# Side-chain swaps in an antibody Fv against arylsulfate sulfotransferase

The target is a protein annotated as arylsulfate sulfotransferase from Stutzerimonas balearica, and the sequence used may be a single domain of it. The binder, an antibody Fv, sits against a mostly helical site.

Target sequence: MCNLYSSTDPSLYEHQTRSIRLQGAVTSVRLEREFWSILEEIAAGEGYGVPQFINQLYSEVILRRGEVGNLASLLRVVCTVYLTHGRQSARTLELLAMPARQRRGAASNAQA

Starting Fv: VH: QVQLQQSAAELARPGASVKMSCKASGYPFGFYSMHWIKQRPGQGLEWIGYISLINDDTEYNQKFRDKTTLTADKSSSTAYMQLSSLTSEDSAVYYCARQPPLLSSFQYWGQGTLVTVSA VL: QAVVTQESALTTSPGETVTLTCRSSTGAVADGHLVNWVQEKPDHLFTGLIGGTNNRLPGVPARFSGSLIGDKAALTITGAQTEDEAIYFCALEHKDIVVFGGGTKLTVL

Predicted starting complex, target first:
Amino acid sequence: MCNLYSSTDPSLYEHQTRSIRLQGAVTSVRLEREFWSILEEIAAGEGYGVPQFINQLYSEVILRRGEVGNLASLLRVVCTVYLTHGRQSARTLELLAMPARQRRGAASNAQA
Amino acid sequence: QVQLQQSAAELARPGASVKMSCKASGYPFGFYSMHWIKQRPGQGLEWIGYISLINDDTEYNQKFRDKTTLTADKSSSTAYMQLSSLTSEDSAVYYCARQPPLLSSFQYWGQGTLVTVSA
Amino acid sequence: QAVVTQESALTTSPGETVTLTCRSSTGAVADGHLVNWVQEKPDHLFTGLIGGTNNRLPGVPARFSGSLIGDKAALTITGAQTEDEAIYFCALEHKDIVVFGGGTKLTVL
Repeated sequence: MCNLYSSTDPSLYEHQTRSIRLQGAVTSVRLEREFWSILEEIAAGEGYGVPQFINQLYSEVILRRGEVGNLASLLRVVCTVYLTHGRQSARTLELLAMPARQRRGAASNAQA
Repeated sequence: QVQLQQSAAELARPGASVKMSCKASGYPFGFYSMHWIKQRPGQGLEWIGYISLINDDTEYNQKFRDKTTLTADKSSSTAYMQLSSLTSEDSAVYYCARQPPLLSSFQYWGQGTLVTVSA
Repeated sequence: QAVVTQESALTTSPGETVTLTCRSSTGAVADGHLVNWVQEKPDHLFTGLIGGTNNRLPGVPARFSGSLIGDKAALTITGAQTEDEAIYFCALEHKDIVVFGGGTKLTVL
């Protein structure tokens, strides 16, 4: 634990580029691998594939603001909002649904 | 499975108040918004307002601002709508519908609560 | 407050393509609006079809699509089926205010 941040697995922040069709145009999106994993989690929670989720989000931002500026930056911020509010709420729901015996072990792991 | 279970039908007198509930399950309640919609018999839909569960912000259709109060209890995953000063015009079916904060979507609706206002 | 207008009724046949429209009294729908399309079947069974103007929601058949046509929003059913007989509402979201249209009764004969 003394060097947790400096010992972060490099594969988590290796870049991965995906090609995504956005309103008829193909766009390359480059994100760290960990953010792609979070987007997969977000999209799955809504029953979406990642390209479908990104498409709807992109379309909504264009319609509300006229432009997206930097899509990769937007997606990272979306992941941060999800980690702060969405994942925490989902983990709480998961804990409440478990039997009490499992809940004690799971709650300890969640806090680590 | 996402489910929105609404409270039972209400029978009320003019001038009274009713408070109905929408109990959510199958998703992280505190991350979403809950919208409320009115449908009178043989008529279309009227949007009443929403409550955002992230920050408890509310927005109301101006027509309903003095009529309705939207609240929620995150610990029970339940949203509430109170209608006050009831008249016959408030006789309708009222729906809750979930909207995610990241996407504009009205995919999931409750089954509706019938409110009947009669003397 | 904006008034949202839809055709009151449309009739089509199985296999035909039908387009329902949604117009705002305050101007072109493209100017900062997000459009939802919702289907009502008997008995008060509401299901979302389209969110964010043009995004088909999970589990919705591929024959449904949302778009903008001129200053209106549109729901297109490509190859209508008898089970598509329903009432269709558009909902326009702008600056956190939502306005529903009056609904279009679609008959499939």

Numbering runs sequentially along each chain, without an antibody numbering scheme. The target's site combines nonpolar and aromatic residues (Y48, F53, L57, L63, V78, Y82) with charged ones (E46, E60, R64). All structures and outcomes here are model predictions, and none has been tested experimentally.

## Step 1: light-chain G52S

Light-chain G52, in CDR-L2, only grazes target Q56, S59, E60 and L63. Serine adds a small polar side chain.

The predicted effect on binding is unfavorable, and glycine stays. The variant cannot be placed reliably on the target. One possibility is that there is little room for a side chain so near the helix.

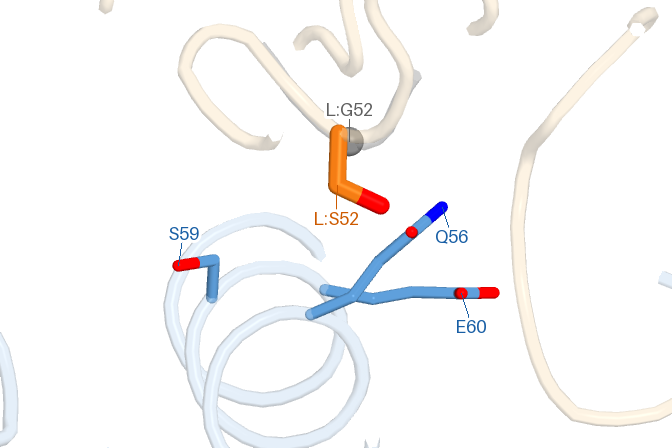
Light-chain G52S beside target Q56, S59 and E60, with the old side chain in gray, the new one in orange and target residues in blue. Throughout, dashed lines are the polar contacts of just the one model drawn; a bond that most other predictions lack is treated as absent in the text.

## Step 2: heavy-chain L103M

Heavy-chain L103, in CDR-H3, nestles against target Y48, F53, Q56 and L57. Methionine is also nonpolar, but longer and unbranched.

The swap keeps predicted affinity at about the baseline and is not adopted. M103 gives up target L57 and reaches E46, a trade that may roughly cancel out.

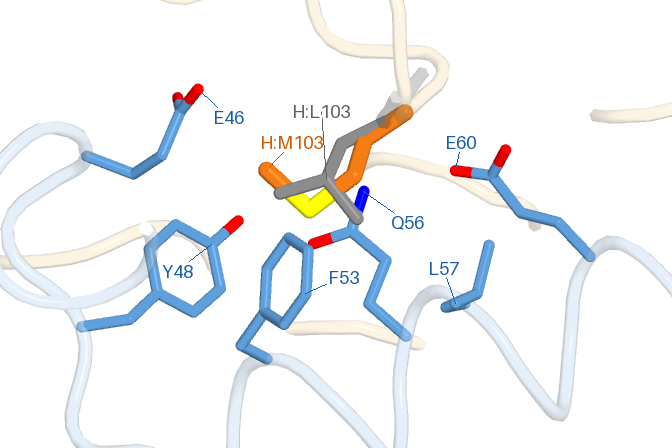
Heavy-chain L103M among target E46, Y48, F53, Q56 and L57.

## Step 3: light-chain A30L/L34N

In CDR-L1, light-chain A30 just brushes target L63, while light-chain L34 rests against target E60, L63 and R64. The swaps enlarge the first and make the second polar.

The prediction places the pair below the best design so far, and both swaps are dropped. No dependable binding mode emerges. Asparagine probably covers target L63 and the carbon stems of E60 and R64 poorly, though the added bulk at light-chain position 30 could also be responsible.

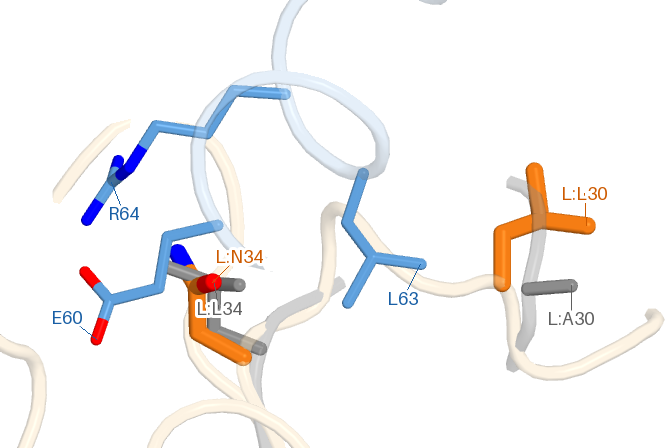
Light-chain A30L/L34N overlaid on the earlier design's pose, with target E60, L63 and R64.

## Step 4: heavy-chain F31L

Heavy-chain F31, in CDR-H1, lays its ring against target Y82, H85 and G86. Leucine is nonpolar but has no ring.

Modelled target engagement is reduced, so phenylalanine stays. The variant's placement is uncertain, but a flat aromatic face plausibly suits the rings of target Y82 and H85 better than a branched chain does.

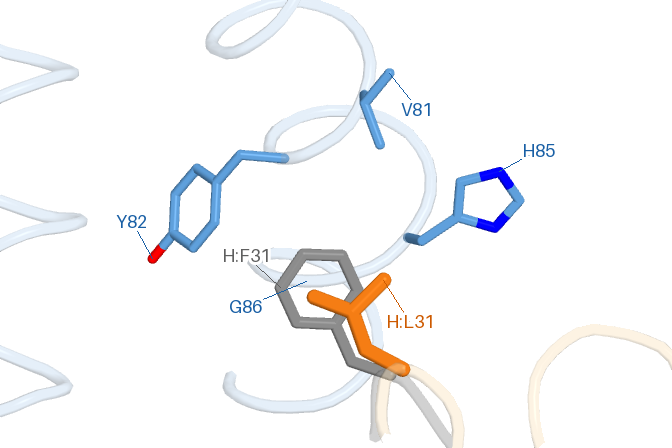
Heavy-chain F31L overlaid on the earlier design's pose, with target V81, Y82, H85 and G86.

## Step 5: heavy-chain Y32M

Heavy-chain Y32 leans on target E46 and hydrogen-bonds to it. Methionine lacks both the ring and the hydroxyl.

Binding is expected to be neither stronger nor weaker, and tyrosine is retained. M32 makes no lasting target contact, and heavy-chain P28 loses touch with target S89 and A90. These contacts seem to contribute little, perhaps because heavy-chain R98 already holds target E46 in a salt bridge.

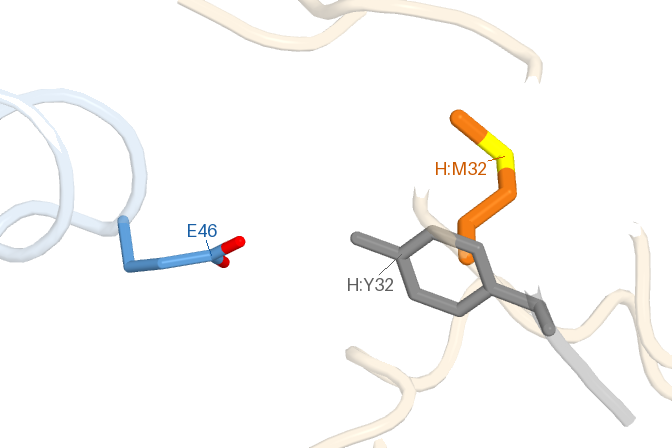
Heavy-chain Y32M beside target E46.

## Step 6: heavy-chain Q99M/Q107R

Both glutamines lie in CDR-H3. Heavy-chain Q99 has no consistent target contact, and Q107 only skims target E46.

The variant is predicted to bind tighter and becomes the best design so far. R107 hydrogen-bonds to the backbone of target E46, while M99 still has no lasting contact. That bond and a positive charge near an acidic residue offer a likely explanation, but methionine could also help by shaping the loop.

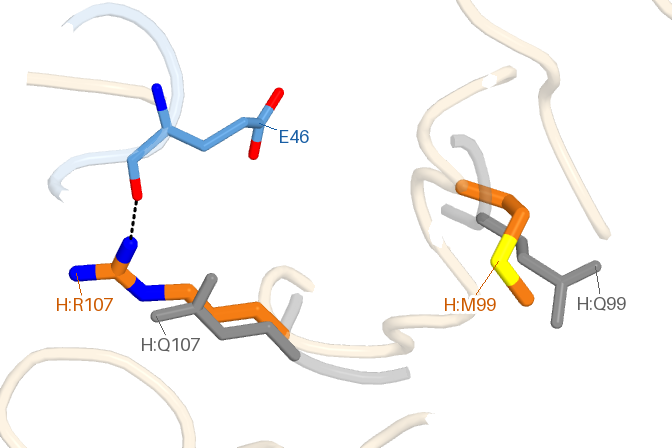
Heavy-chain Q99M/Q107R with target E46.

## Step 7: heavy-chain L102F

Heavy-chain L102, in CDR-H3, now touches target F53 and V78. Phenylalanine offers a larger, flatter nonpolar surface.

The computed effect on binding is favorable, and the swap is carried forward. F102 lies against target V78 and V81, while heavy-chain P28 exchanges target S89 and A90 for G86. The ring probably covers this valine patch more fully than leucine does.

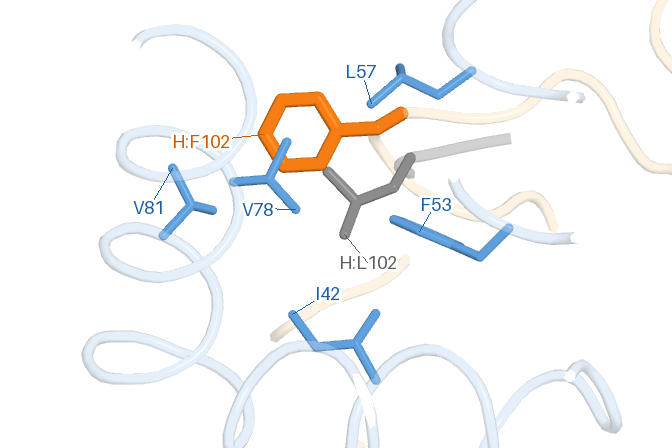
Heavy-chain L102F among target I42, F53, L57, V78 and V81.

## Step 8: heavy-chain L103Y

Heavy-chain L103 still meets target Y48, F53, Q56 and L57. Tyrosine brings a ring with a polar tip.

The swap lowers predicted affinity, so leucine stays. Y103 hydrogen-bonds to target E46 and reaches E60 but leaves L57. Light-chain T53 also loses target L63, and light-chain N55 loses its hydrogen bond to target S59. Accommodating the hydroxyl in this largely nonpolar spot may cost more than the new bond returns.

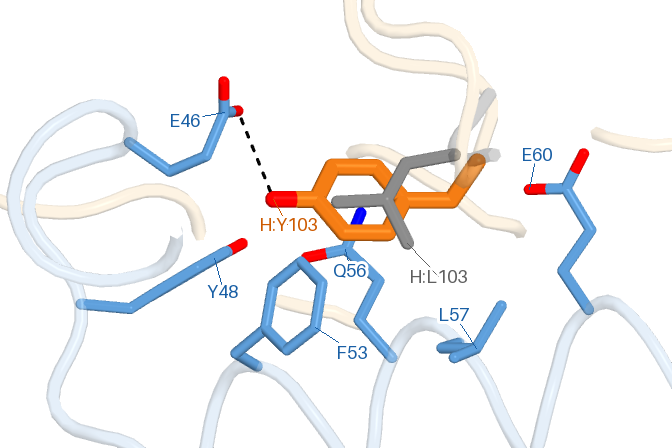
Heavy-chain L103Y among target E46, Y48, F53, Q56, L57 and E60.

## Step 9: heavy-chain R98K/L103I and light-chain G51Y/G52H

Heavy-chain R98 forms the salt bridge to target E46, and heavy-chain L103 occupies the patch around target F53. Light-chain G51, a framework residue, and G52 both lightly touch target Q56 and E60, with G52 also near L63.

The prediction puts this variant far below the best design so far, and it is discarded. No trustworthy complex emerges. Two rings in place of glycines could well crowd the target helix, in line with light-chain G52S, but the four swaps cannot be judged separately.

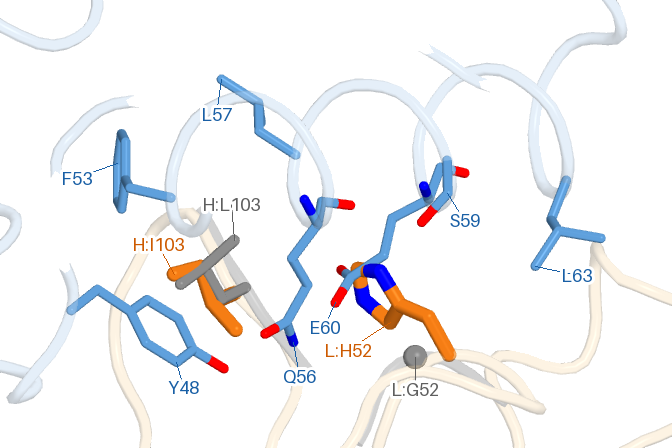
Heavy-chain L103I and light-chain G52H overlaid on the earlier design's pose, with target Y48, F53, Q56, E60 and L63.

## Step 10: light-chain L34I

Light-chain L34 sits against target E60, L63 and R64. Isoleucine has the same size but branches closer to the backbone.

Modelled engagement improves, and the swap is kept. I34 touches the same residues, while the light-chain T53 contact with target L63 and the light-chain N55 bond to target S59 disappear. The contacts do not explain the gain, though a closer shape match is possible.

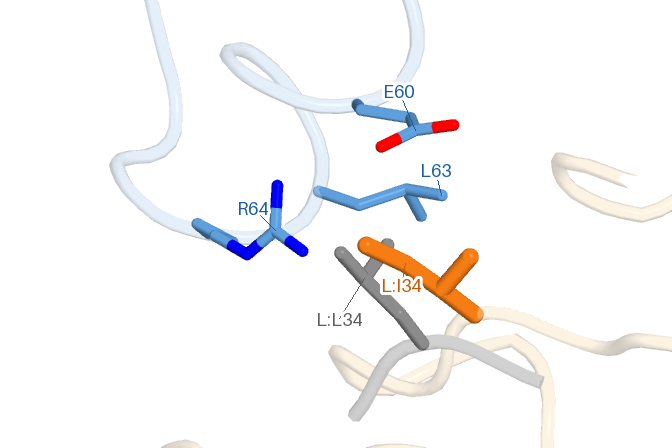
Light-chain L34I against target E60, L63 and R64.

## Step 11: heavy-chain R98K and light-chain P58M

Heavy-chain R98 pairs with target E46, and light-chain P58, in CDR-L2, rests on the target loop at G47 and Y48.

Binding is expected to get weaker, and neither swap is kept. K98 preserves the salt bridge, while M58 touches target G47 but loses Y48. Losing proline's rigid ring against the tyrosine may be the cost, although lysine could also be a poorer partner for the glutamate.

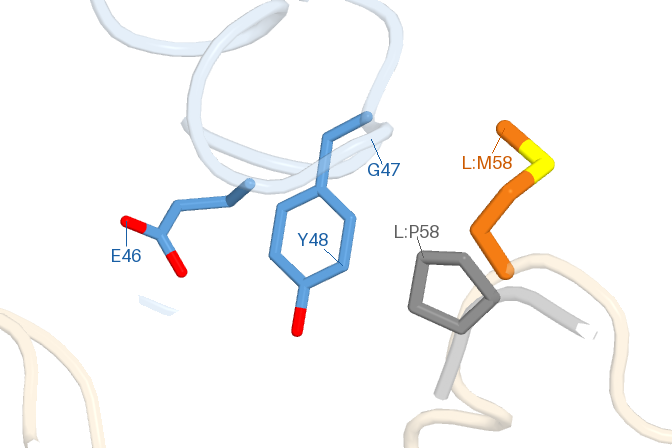
Light-chain P58M beside target E46, G47 and Y48.

## Step 12: heavy-chain L103F

Heavy-chain L103, in contact with target Y48, F53, Q56 and L57, is replaced by a ring without a hydroxyl.

The variant and the best design so far are predicted to bind about equally, so leucine remains. F103 keeps those contacts and adds target E60, but the pose shifts. Heavy-chain F102 moves from target V78 and V81 to I42, E46 and F53, and heavy-chain P100 leaves target E46. The extra bulk appears to rearrange the packing without net gain.

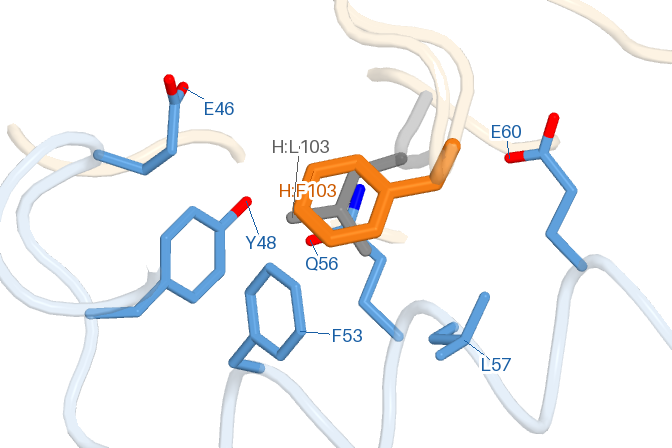
Heavy-chain L103F among target Y48, F53, Q56, L57 and E60.

## Step 13: heavy-chain L103M

Methionine again replaces heavy-chain L103 against target Y48, F53, Q56 and L57, now alongside the swaps kept from steps 6, 7 and 10.

The predicted effect is unfavorable, and the swap is set aside. M103 loses target L57 and, unlike in step 2, does not pick up E46, which may account for the difference. New contacts elsewhere apparently fail to compensate: heavy-chain I54 with target V81, a heavy-chain S104 hydrogen bond to target E60, and a light-chain D96 salt bridge to target R64.

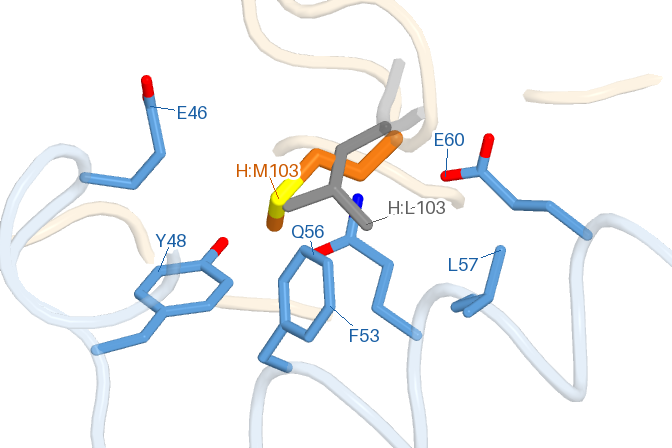
Heavy-chain L103M with target E46, Y48, F53, Q56 and L57.

## Step 14: heavy-chain P28T/F31Y/L103M and light-chain N54S

Heavy-chain P28 touches target G86, heavy-chain F31 covers target V81, Y82, H85 and G86, and heavy-chain L103 holds its usual patch. Light-chain N54, in CDR-L2, has no stable target contact.

The combination raises predicted affinity, and all four swaps are carried forward. T28 adds a hydrogen bond to the backbone of target G86, and Y31 keeps the old ring's contacts except V81. M103 trades target L57 for E46, and S54 remains unengaged. Heavy-chain F102 gains target F53, and heavy-chain S104 gains a hydrogen bond to target E60. The threonine bond, which proline cannot donate, is a plausible contributor, but no single swap can be credited.

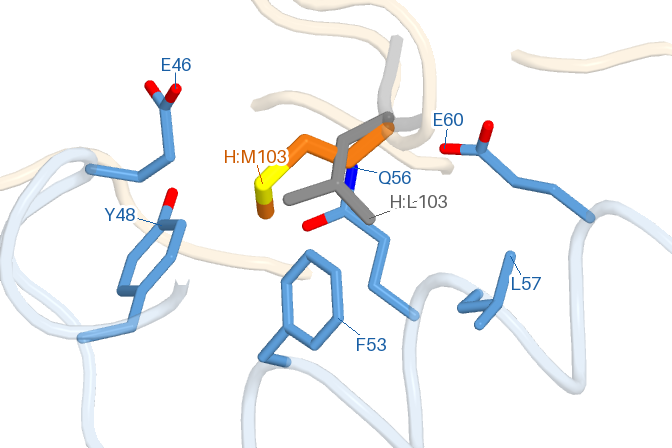
Heavy-chain L103M surrounded by target E46, Y48, F53, Q56, L57 and E60.

## Step 15: heavy-chain Y31D/F102L

Heavy-chain Y31 lies against target Y82, H85 and G86, and heavy-chain F102 against target F53, V78 and V81. One ring becomes a short acid and the other reverts to leucine.

Predicted binding falls far below that of the best design so far, so both rings stay. The variant has no reliable placement. Steps 4 and 7 each favor a ring over leucine at one of these positions, so both swaps probably contribute.

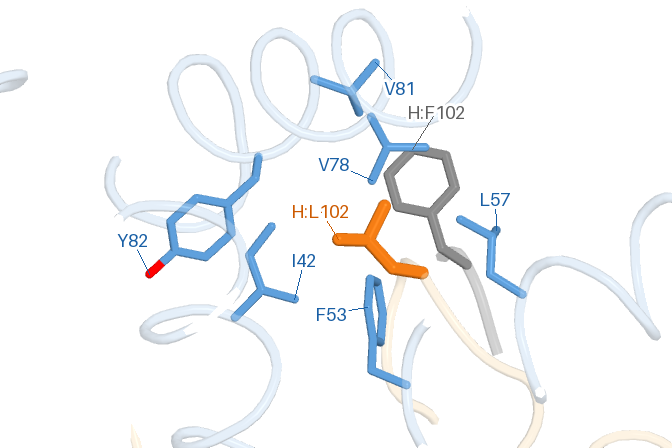
Heavy-chain F102L overlaid on the earlier design's pose, with target F53, V78, V81 and Y82.

## Step 16: heavy-chain T28S/P100G

Heavy-chain T28 touches target G86 and bonds to its backbone, while heavy-chain P100, in CDR-H3, presses against target E46. Both replacements are smaller.

Modelled engagement is sharply reduced, and the pair is dropped. S28 bonds to the backbone of target H85 and touches G86 and Q88, while heavy-chain Y27 and Y31 gain contacts nearby. G100 makes no lasting contact, heavy-chain Y32 stops leaning on target E46, and heavy-chain S104 loses its backbone bond to target Q56. Glycine may loosen CDR-H3, though a cost from serine cannot be excluded.

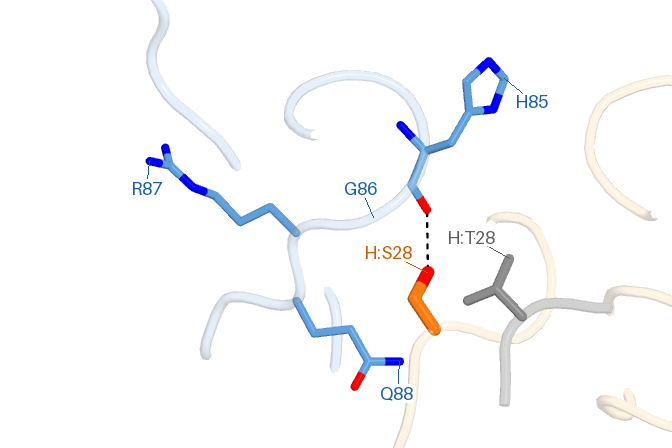
Heavy-chain T28S beside target H85, G86, R87 and Q88.

## The resulting design

The best design overall comes from step 14 and is predicted to bind far better than the start. It carries heavy-chain P28T/F31Y/Q99M/L102F/L103M/Q107R and light-chain L34I/N54S.

Final Fv: VH: QVQLQQSAAELARPGASVKMSCKASGYTFGYYSMHWIKQRPGQGLEWIGYISLINDDTEYNQKFRDKTTLTADKSSSTAYMQLSSLTSEDSAVYYCARMPPFMSSFRYWGQGTLVTVSA VL: QAVVTQESALTTSPGETVTLTCRSSTGAVADGHIVNWVQEKPDHLFTGLIGGTSNRLPGVPARFSGSLIGDKAALTITGAQTEDEAIYFCALEHKDIVVFGGGTKLTVL

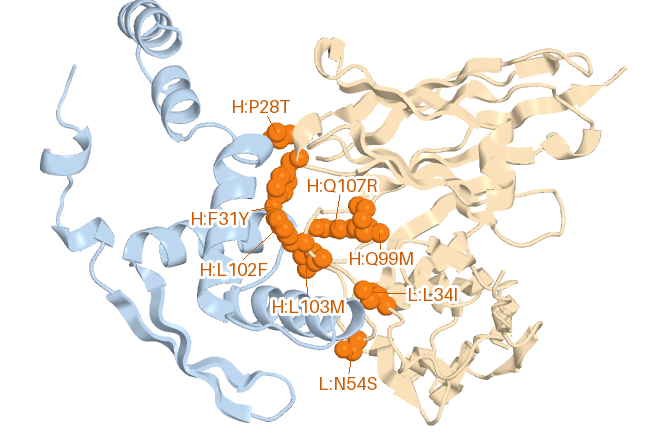
The whole final complex, with the target in pale blue, the binder in pale orange and side chains that differ from the start as orange spheres.

## What this target wants from a binder

The predictions favor a nonpolar CDR-H3 center, with phenylalanine at heavy-chain 102 against target F53, V78 and V81. Heavy-chain 103 meets target Y48, F53 and Q56 with leucine or, depending on the other swaps, methionine. On the flanks, the models prefer an aromatic ring at heavy-chain 31 against target Y82 and H85, and isoleucine at light-chain 34 against target E60, L63 and R64.

Polar partners complete the favored interface. Heavy-chain R98 and R107 engage target E46, heavy-chain S104 bonds to target Q56 and E60, heavy-chain T28 bonds to the target G86 backbone, and light-chain E93 pairs with target R64. Their individual contributions are not isolated.

The predictions argue against removing the rings at heavy-chain 31 and 102, placing tyrosine at heavy-chain 103, or enlarging light-chain G52. Less certainly, since the evidence comes from combined swaps, they favor keeping light-chain G51 small, light-chain 34 nonpolar, and the prolines at heavy-chain 100 and light-chain 58 in place.